The target is 2-oxo-4-hydroxy-4-carboxy-5-ureidoimidazoline decarboxylase from Pseudomonadota. The site centres on a helix near its N-terminus and a neighbouring loop, which a 64-residue minibinder meets with the first two of its three helices.

Target sequence: MIGTRSANWMNRLKELNCADEEHAITLVAPLIERAPEIAKRVAHRRPFHRPDDLLQVIRSELQGLGETERIDLFRAHPELAPENPLAMTSESQSEQGRLNLTSEESEYRTRLSDLNARYREKFGFPFITALVRHRDISSVLSEFEVRLANDRKSEIQQAIEQIAMVSSSRVQASFGSSDSRAPQDLPVNT

Starting binder: QSPLTADEFDDLLDEFAELLEELGDSPEINRLVLRAFFAAREGDSEEFRQAFAEFLEVYRRAKQ

Backbone model:
Amino acid sequence: MIGTRSANWMNRLKELNCADEEHAITLVAPLIERAPEIAKRVAHRRPFHRPDDLLQVIRSELQGLGETERIDLFRAHPELAPENPLAMTSESQSEQGRLNLTSEESEYRTRLSDLNARYREKFGFPFITALVRHRDISSVLSEFEVRLANDRKSEIQQAIEQIAMVSSSRVQASFGSSDSRAPQDLPVNT
Amino acid sequence: QSPLTADEFDDLLDEFAELLEELGDSPEINRLVLRAFFAAREGDSEEFRQAFAEFLEVYRRAKQ
């Protein structure tokens, strides 16, 4: 009975809230793709009372970025199916591997390469999507085509929202979820 | 009362979390959560018990 109780979000959040600054930054950094300065600012806004408070602080920091900072953040992200997988974070590599985006066998590589080039020419930054939302590569390509039609200002806001969605998924994975219908999707890990 | 073990702190924090999921956010509740976090970090069983007892009182009133 007592010995089988799983750790919950409150114990995991205690670790973050009570860590020294350096350790807290290491706990936050994986939650926000390619944004170490944002991770530092988020860690400085401890304590958090619930995982949703942590997520709201992350969203606040992302939404508070000026346009130049947003573009710099986007440009730090790898393209879908990048030429150099070592430039990807371990979280991004896991997500792209699930969709098989780096596979040599797929015709999607040619189409992705074309879309990446067109998107970069039009907007000046790589296409950013929350890969956790997509069941397959076809869904990713469909979103890519639709978003190519956006104006630049709208696309900058959309890219920030996609980054925030990735952070939401990572907060749930790292600090647990209170939603009883979703716990099976949060495997025991690090 | 006897000091809480580390496992007992963890178990009580789990119970705290379960009850919190039934309640809305408030400054009073948030303060009690933080008191419990820091009491558990310091191994301060008396402070933890006080924070948890006060939280249970808030919980009972919210459920009436």

Every structure and every effect on binding here is computed, not measured. Each mutant is made from the running best, initially the starting binder, and compared with it.

Is the F16M/R41V mutant a better binder than the running best? Binder F16, in helix 1, rests against target M10, and binder R41, in helix 2, against target C18.

Prediction: No, it is a poorer binder. It cannot be placed reliably on the target, so its contacts are unknown. Losing the aromatic ring or arginine's reach may loosen the packing.

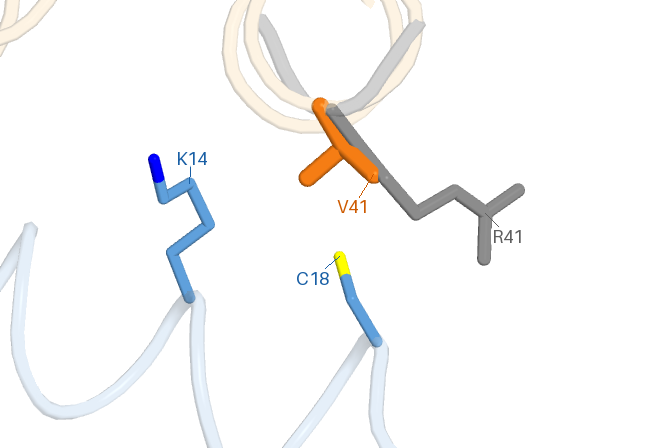
R41V beside target K14 and C18, with the old side chain gray, the new one orange and target residues blue. These views use one predicted model apiece and draw its polar contacts as dashes; the description keeps to bonds found in a majority of the models.

Does N30I with V33L make a better or a worse binder? Both original residues lie in helix 2 and touch target H49.

Prediction: A worse binder, with no dependable docking. The histidine may suit a polar amide and a compact valine better than a bulkier nonpolar pair.

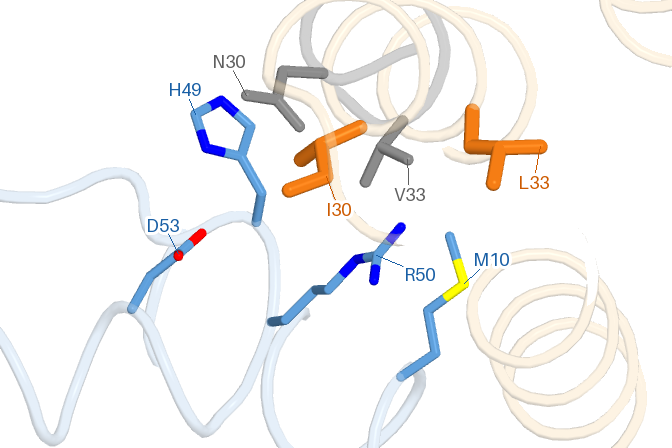
V33L and N30I near target M10, H49, R50 and D53.

Is E21L with N30F favourable or unfavourable for binding? Binder E21, in helix 1, hydrogen-bonds to target W9, while binder N30 meets target H49.

Prediction: Unfavourable. The complex is uncertain, but leucine's side chain cannot accept a hydrogen bond from tryptophan, and phenylalanine might crowd the histidine.

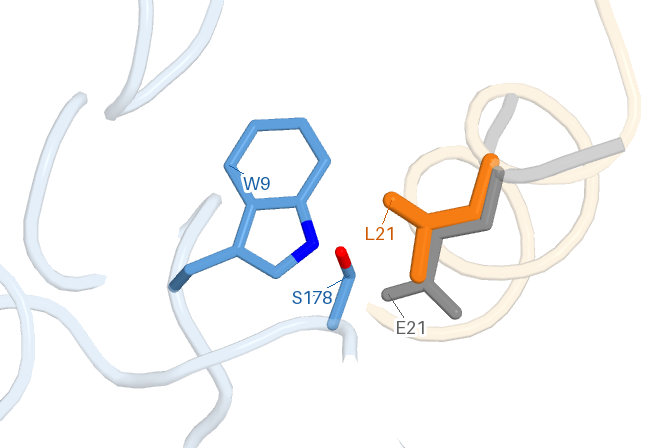
E21L beside target W9 and S178.

Does D10L with L34H make a better binder? Binder D10, in helix 1, touches target N11 and hydrogen-bonds to it through its own backbone. Binder L34, in helix 2, lies against target P47 and H49.

Prediction: No, a worse one, and its position is unresolved. A polar histidine may cover the proline less well than leucine, though either replacement could be responsible.

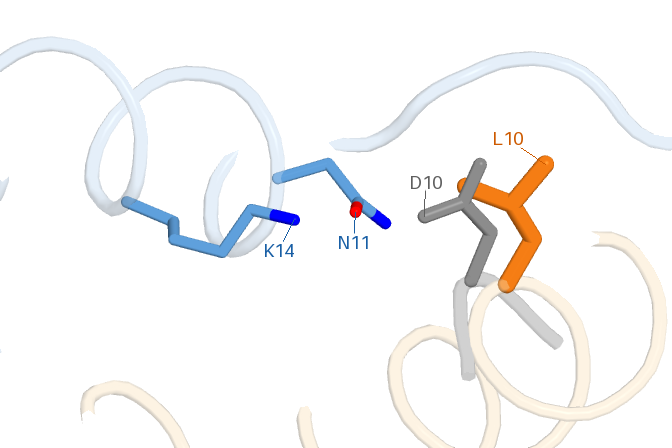
D10L beside target N11 and K14.

Is the L20F/L34M mutant better than the running best? Binder L20, in helix 1, contacts target W9 and M10, and its backbone hydrogen-bonds to target R50. Binder L34 touches target P47 and H49.

Prediction: No, it is poorer, and no trustworthy arrangement emerges. Both replacements stay hydrophobic, which suggests that shape matters at one or both positions.

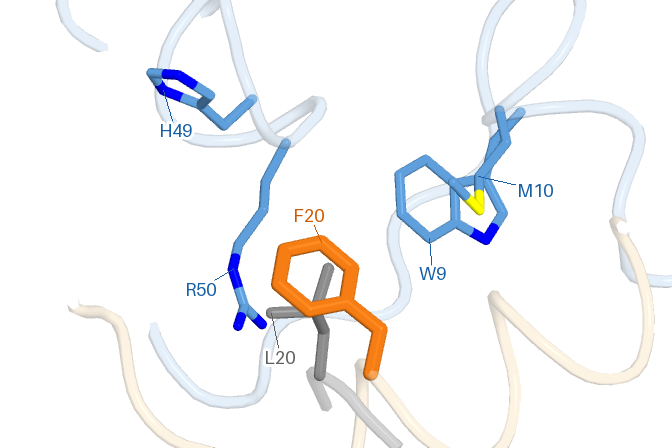
L20F among target W9, M10, H49 and R50.

Would D11L with D14H give a better or a worse binder? In helix 1, D11 only grazes target I2 and R5. Binder D14 forms a salt bridge with target R5 and hydrogen-bonds to target N8 and N11.

Prediction: A worse binder, without a clear placement. Histidine lacks aspartate's negative charge and probably disrupts that polar network.

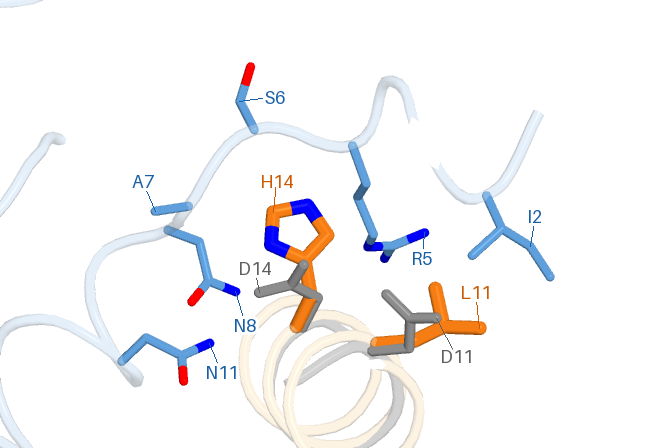
D14H and D11L near target I2, R5, N8 and N11.

Is L13N with V33I favourable or unfavourable? Binder L13, in helix 1, nestles against target M10, N11 and K14, and binder V33 against target H49.

Prediction: Unfavourable. The new contacts cannot be read with confidence, but polar asparagine is plausibly a poor substitute for leucine against methionine and the carbon chain of lysine.

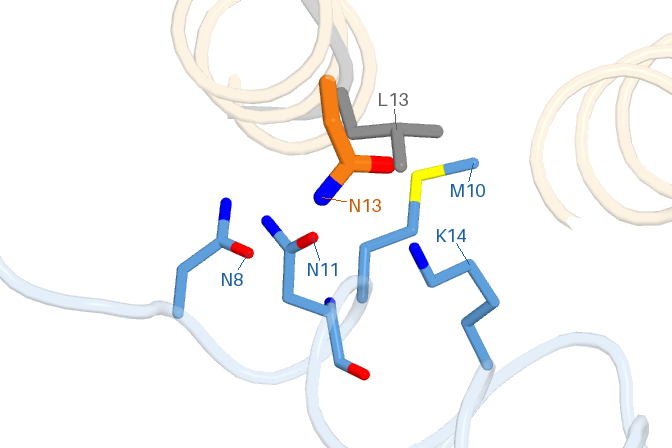
L13N among target N8, M10, N11 and K14.

Does E21D with I29N improve the binder? Binder E21 hydrogen-bonds to target W9, and binder I29, in helix 2, just brushes target R50.

Prediction: No, it makes it worse, and the docking is uncertain. Aspartate keeps the charge but may be too short to reach the tryptophan, while asparagine could unsettle helix 2.

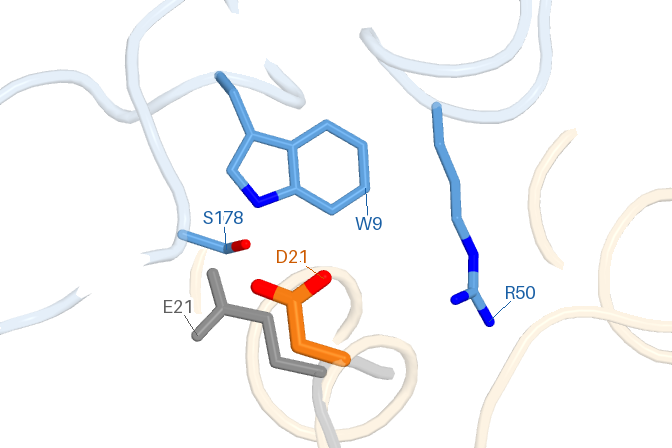
E21D near target W9, R50 and S178.

Is the E18R/F37Q mutant better than the running best? Binder E18, in helix 1, scarcely reaches target R5. Binder F37, in helix 2, sits against target M10, L13 and K14.

Prediction: Yes, far better, and it becomes the running best. Binder Q37 still touches target M10 and K14, and adds hydrogen bonds to target N17 and the M10 backbone. Binder R18 only skims target T4 and S6. Elsewhere, binder R41 gains a hydrogen bond to the target's C18 backbone, and binder L20 loses contact with target M10. Glutamine probably helps by satisfying polar groups that phenylalanine could only cover, but its effect cannot be separated from that of E18R.

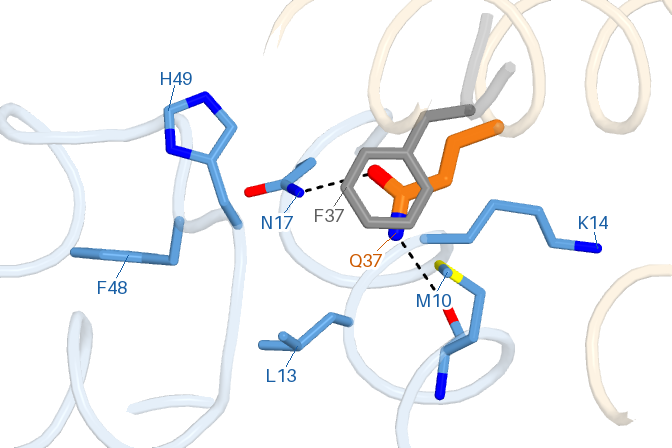
F37Q among target M10, L13, K14 and N17.

Does L19Y with F52L give a better or a worse binder? Neither L19, in helix 1, nor F52, in helix 3, has a lasting contact with the target.

Prediction: A far worse binder, which cannot be positioned reliably. The contacts do not explain this loss.

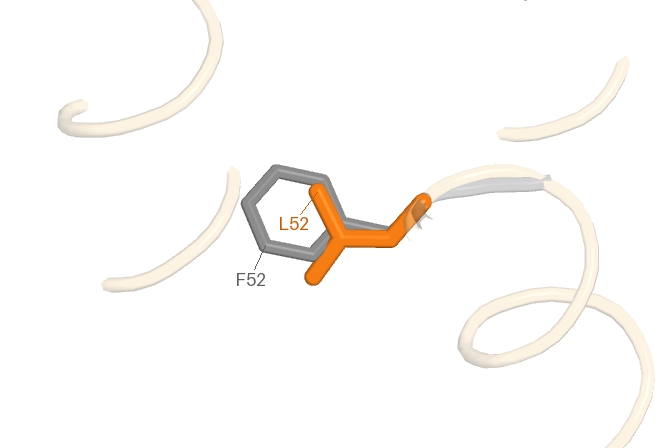
F52L, with no target residue close enough to draw.

Is A17R with E21I favourable or unfavourable? Binder A17, in helix 1, fits against target W9 and M10. Binder E21 hydrogen-bonds to target W9 and touches target S178.

Prediction: Strongly unfavourable, with no credible model of the complex. Arginine may be too large for alanine's space, and isoleucine cannot keep glutamate's hydrogen bond.

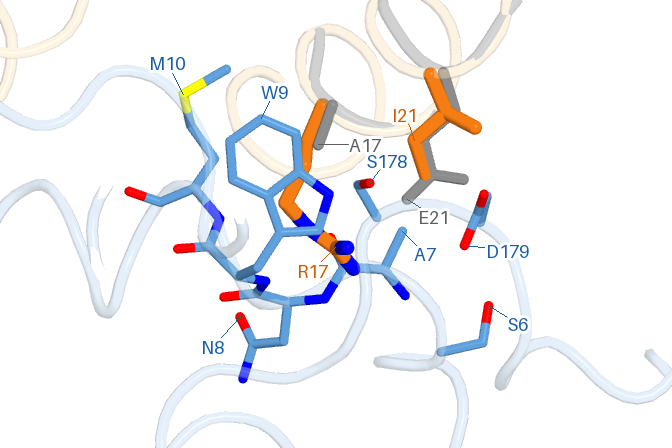
A17R and E21I near target W9, M10 and S178.

Does L19Y with F38V make a better binder? Binder L19 makes no consistent target contact, while binder F38, in helix 2, leans on target C18.

Prediction: Yes, it does, and both replacements are carried forward. Binder Y19 also lacks a consistent contact, and V38 only grazes target C18. The binder shifts and recovers contacts seen at the start: its L13 meets target K14, its V33 meets target H49, and its L20 backbone hydrogen-bonds to target R50. Binder L34 loses target H49. The smaller valine may let the helices settle differently, though neither replacement is tested alone.

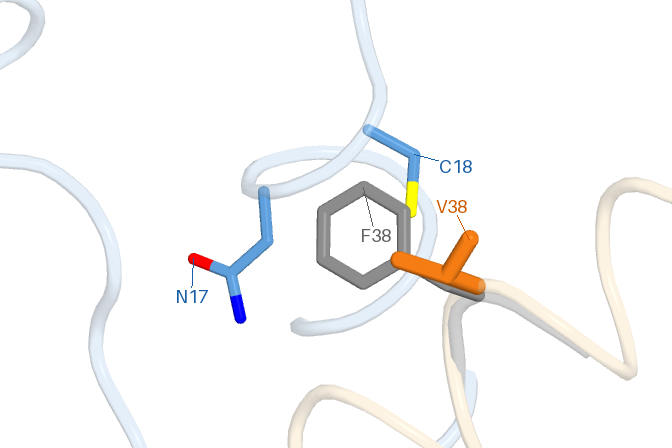
F38V beside target N17 and C18.

Is the L12A/F52L mutant better than the running best? Neither L12, in helix 1, nor F52, in helix 3, touches the target persistently.

Prediction: Yes, it is better, and it becomes the running best. The binder shifts again, engaging the target's C-terminal tail. Binder A12 meets target P187, and binder L52 meets target L186 and P187. Binder Q1 hydrogen-bonds to the backbone of target V188, and binder D14 gains backbone hydrogen bonding with target N8. Smaller nonpolar side chains may open room for this hydrophobic stretch of tail. Y19 and L52 together fare badly in the earlier mutant, so their value appears to depend on the accompanying A12, V38 or both.

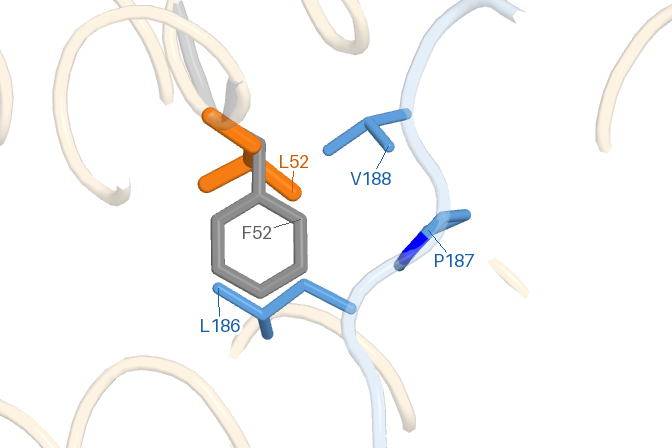
F52L beside target L186, P187 and V188.

Would R18N with R49H make a better or a worse binder? Binder R18 now lies along target S178, P183 and the like-charged R181, and forms a salt bridge with target D179. Binder R49, in helix 3, touches target V188 and N189.

Prediction: A far worse binder, with its placement in doubt. Both side chains become shorter and asparagine is uncharged, so the mutant probably loses tail packing along with the salt bridge.

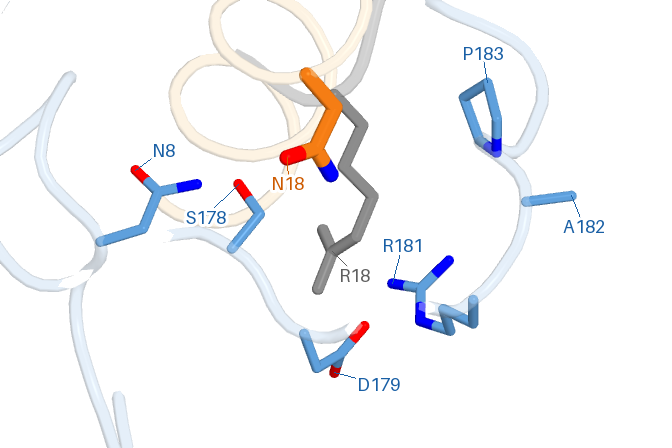
R18N near target S178, D179, R181 and P183.

Is D10N with Y19L favourable or unfavourable? Binder D10 keeps its contacts with target N11 and now forms a salt bridge with target K14. Binder Y19 rests against target P183 and L186 and hydrogen-bonds to the backbone of target Q184.

Prediction: Strongly unfavourable, and no reliable complex is found. Asparagine lacks the charge for the salt bridge, and leucine lacks tyrosine's ring and hydroxyl. Either loss could account for the drop.

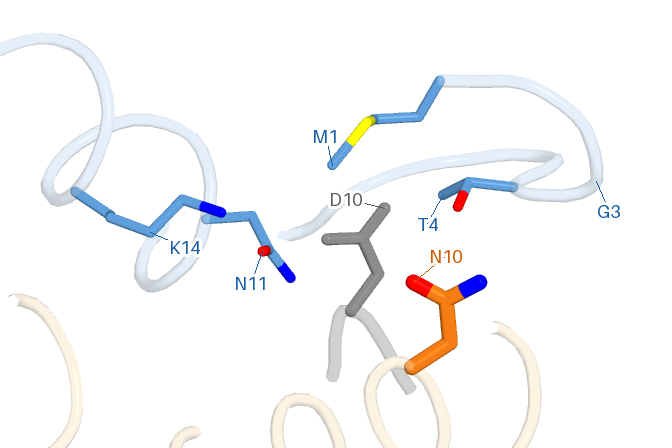
D10N near target N11 and K14.

The best design overall carries L12A, E18R, L19Y, F37Q, F38V and F52L, and is predicted to bind far better than the start, with a confidently modelled interface.

Final binder: QSPLTADEFDDALDEFARYLEELGDSPEINRLVLRAQVAAREGDSEEFRQALAEFLEVYRRAKQ

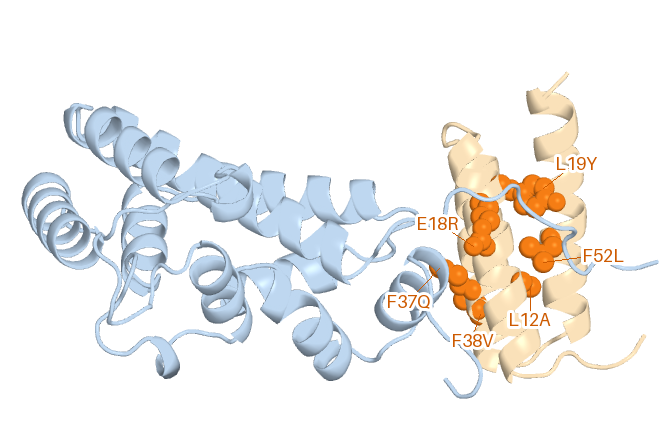
The final complex, with the target pale blue, the binder pale orange and side chains that differ from the start as orange spheres.

What the predictions favour is inferred from paired replacements, so individual roles remain tentative. Around target W9 and M10, they favour a nonpolar face of binder L13, F16, a small A17 and L20. Acidic residues border it: binder D10 for target K14, D14 for target N8 and N11, and E21 for target W9. In helix 2, they favour a hydrogen-bonding Q37 facing target M10 and N17, a compact V38 and a long R41 near target C18, and the original N30, V33 and L34 along the target's P47 to H49 loop.

For the target's tail, the predictions favour a positive binder R18 opposite target D179, an aromatic hydrogen-bond donor at binder Y19, a long R49, and modest nonpolar side chains at binder A12 and L52 beside target P187. They argue against adding bulk beside target W9 or H49, removing the binder's interface charges, or shortening side chains that reach a polar partner.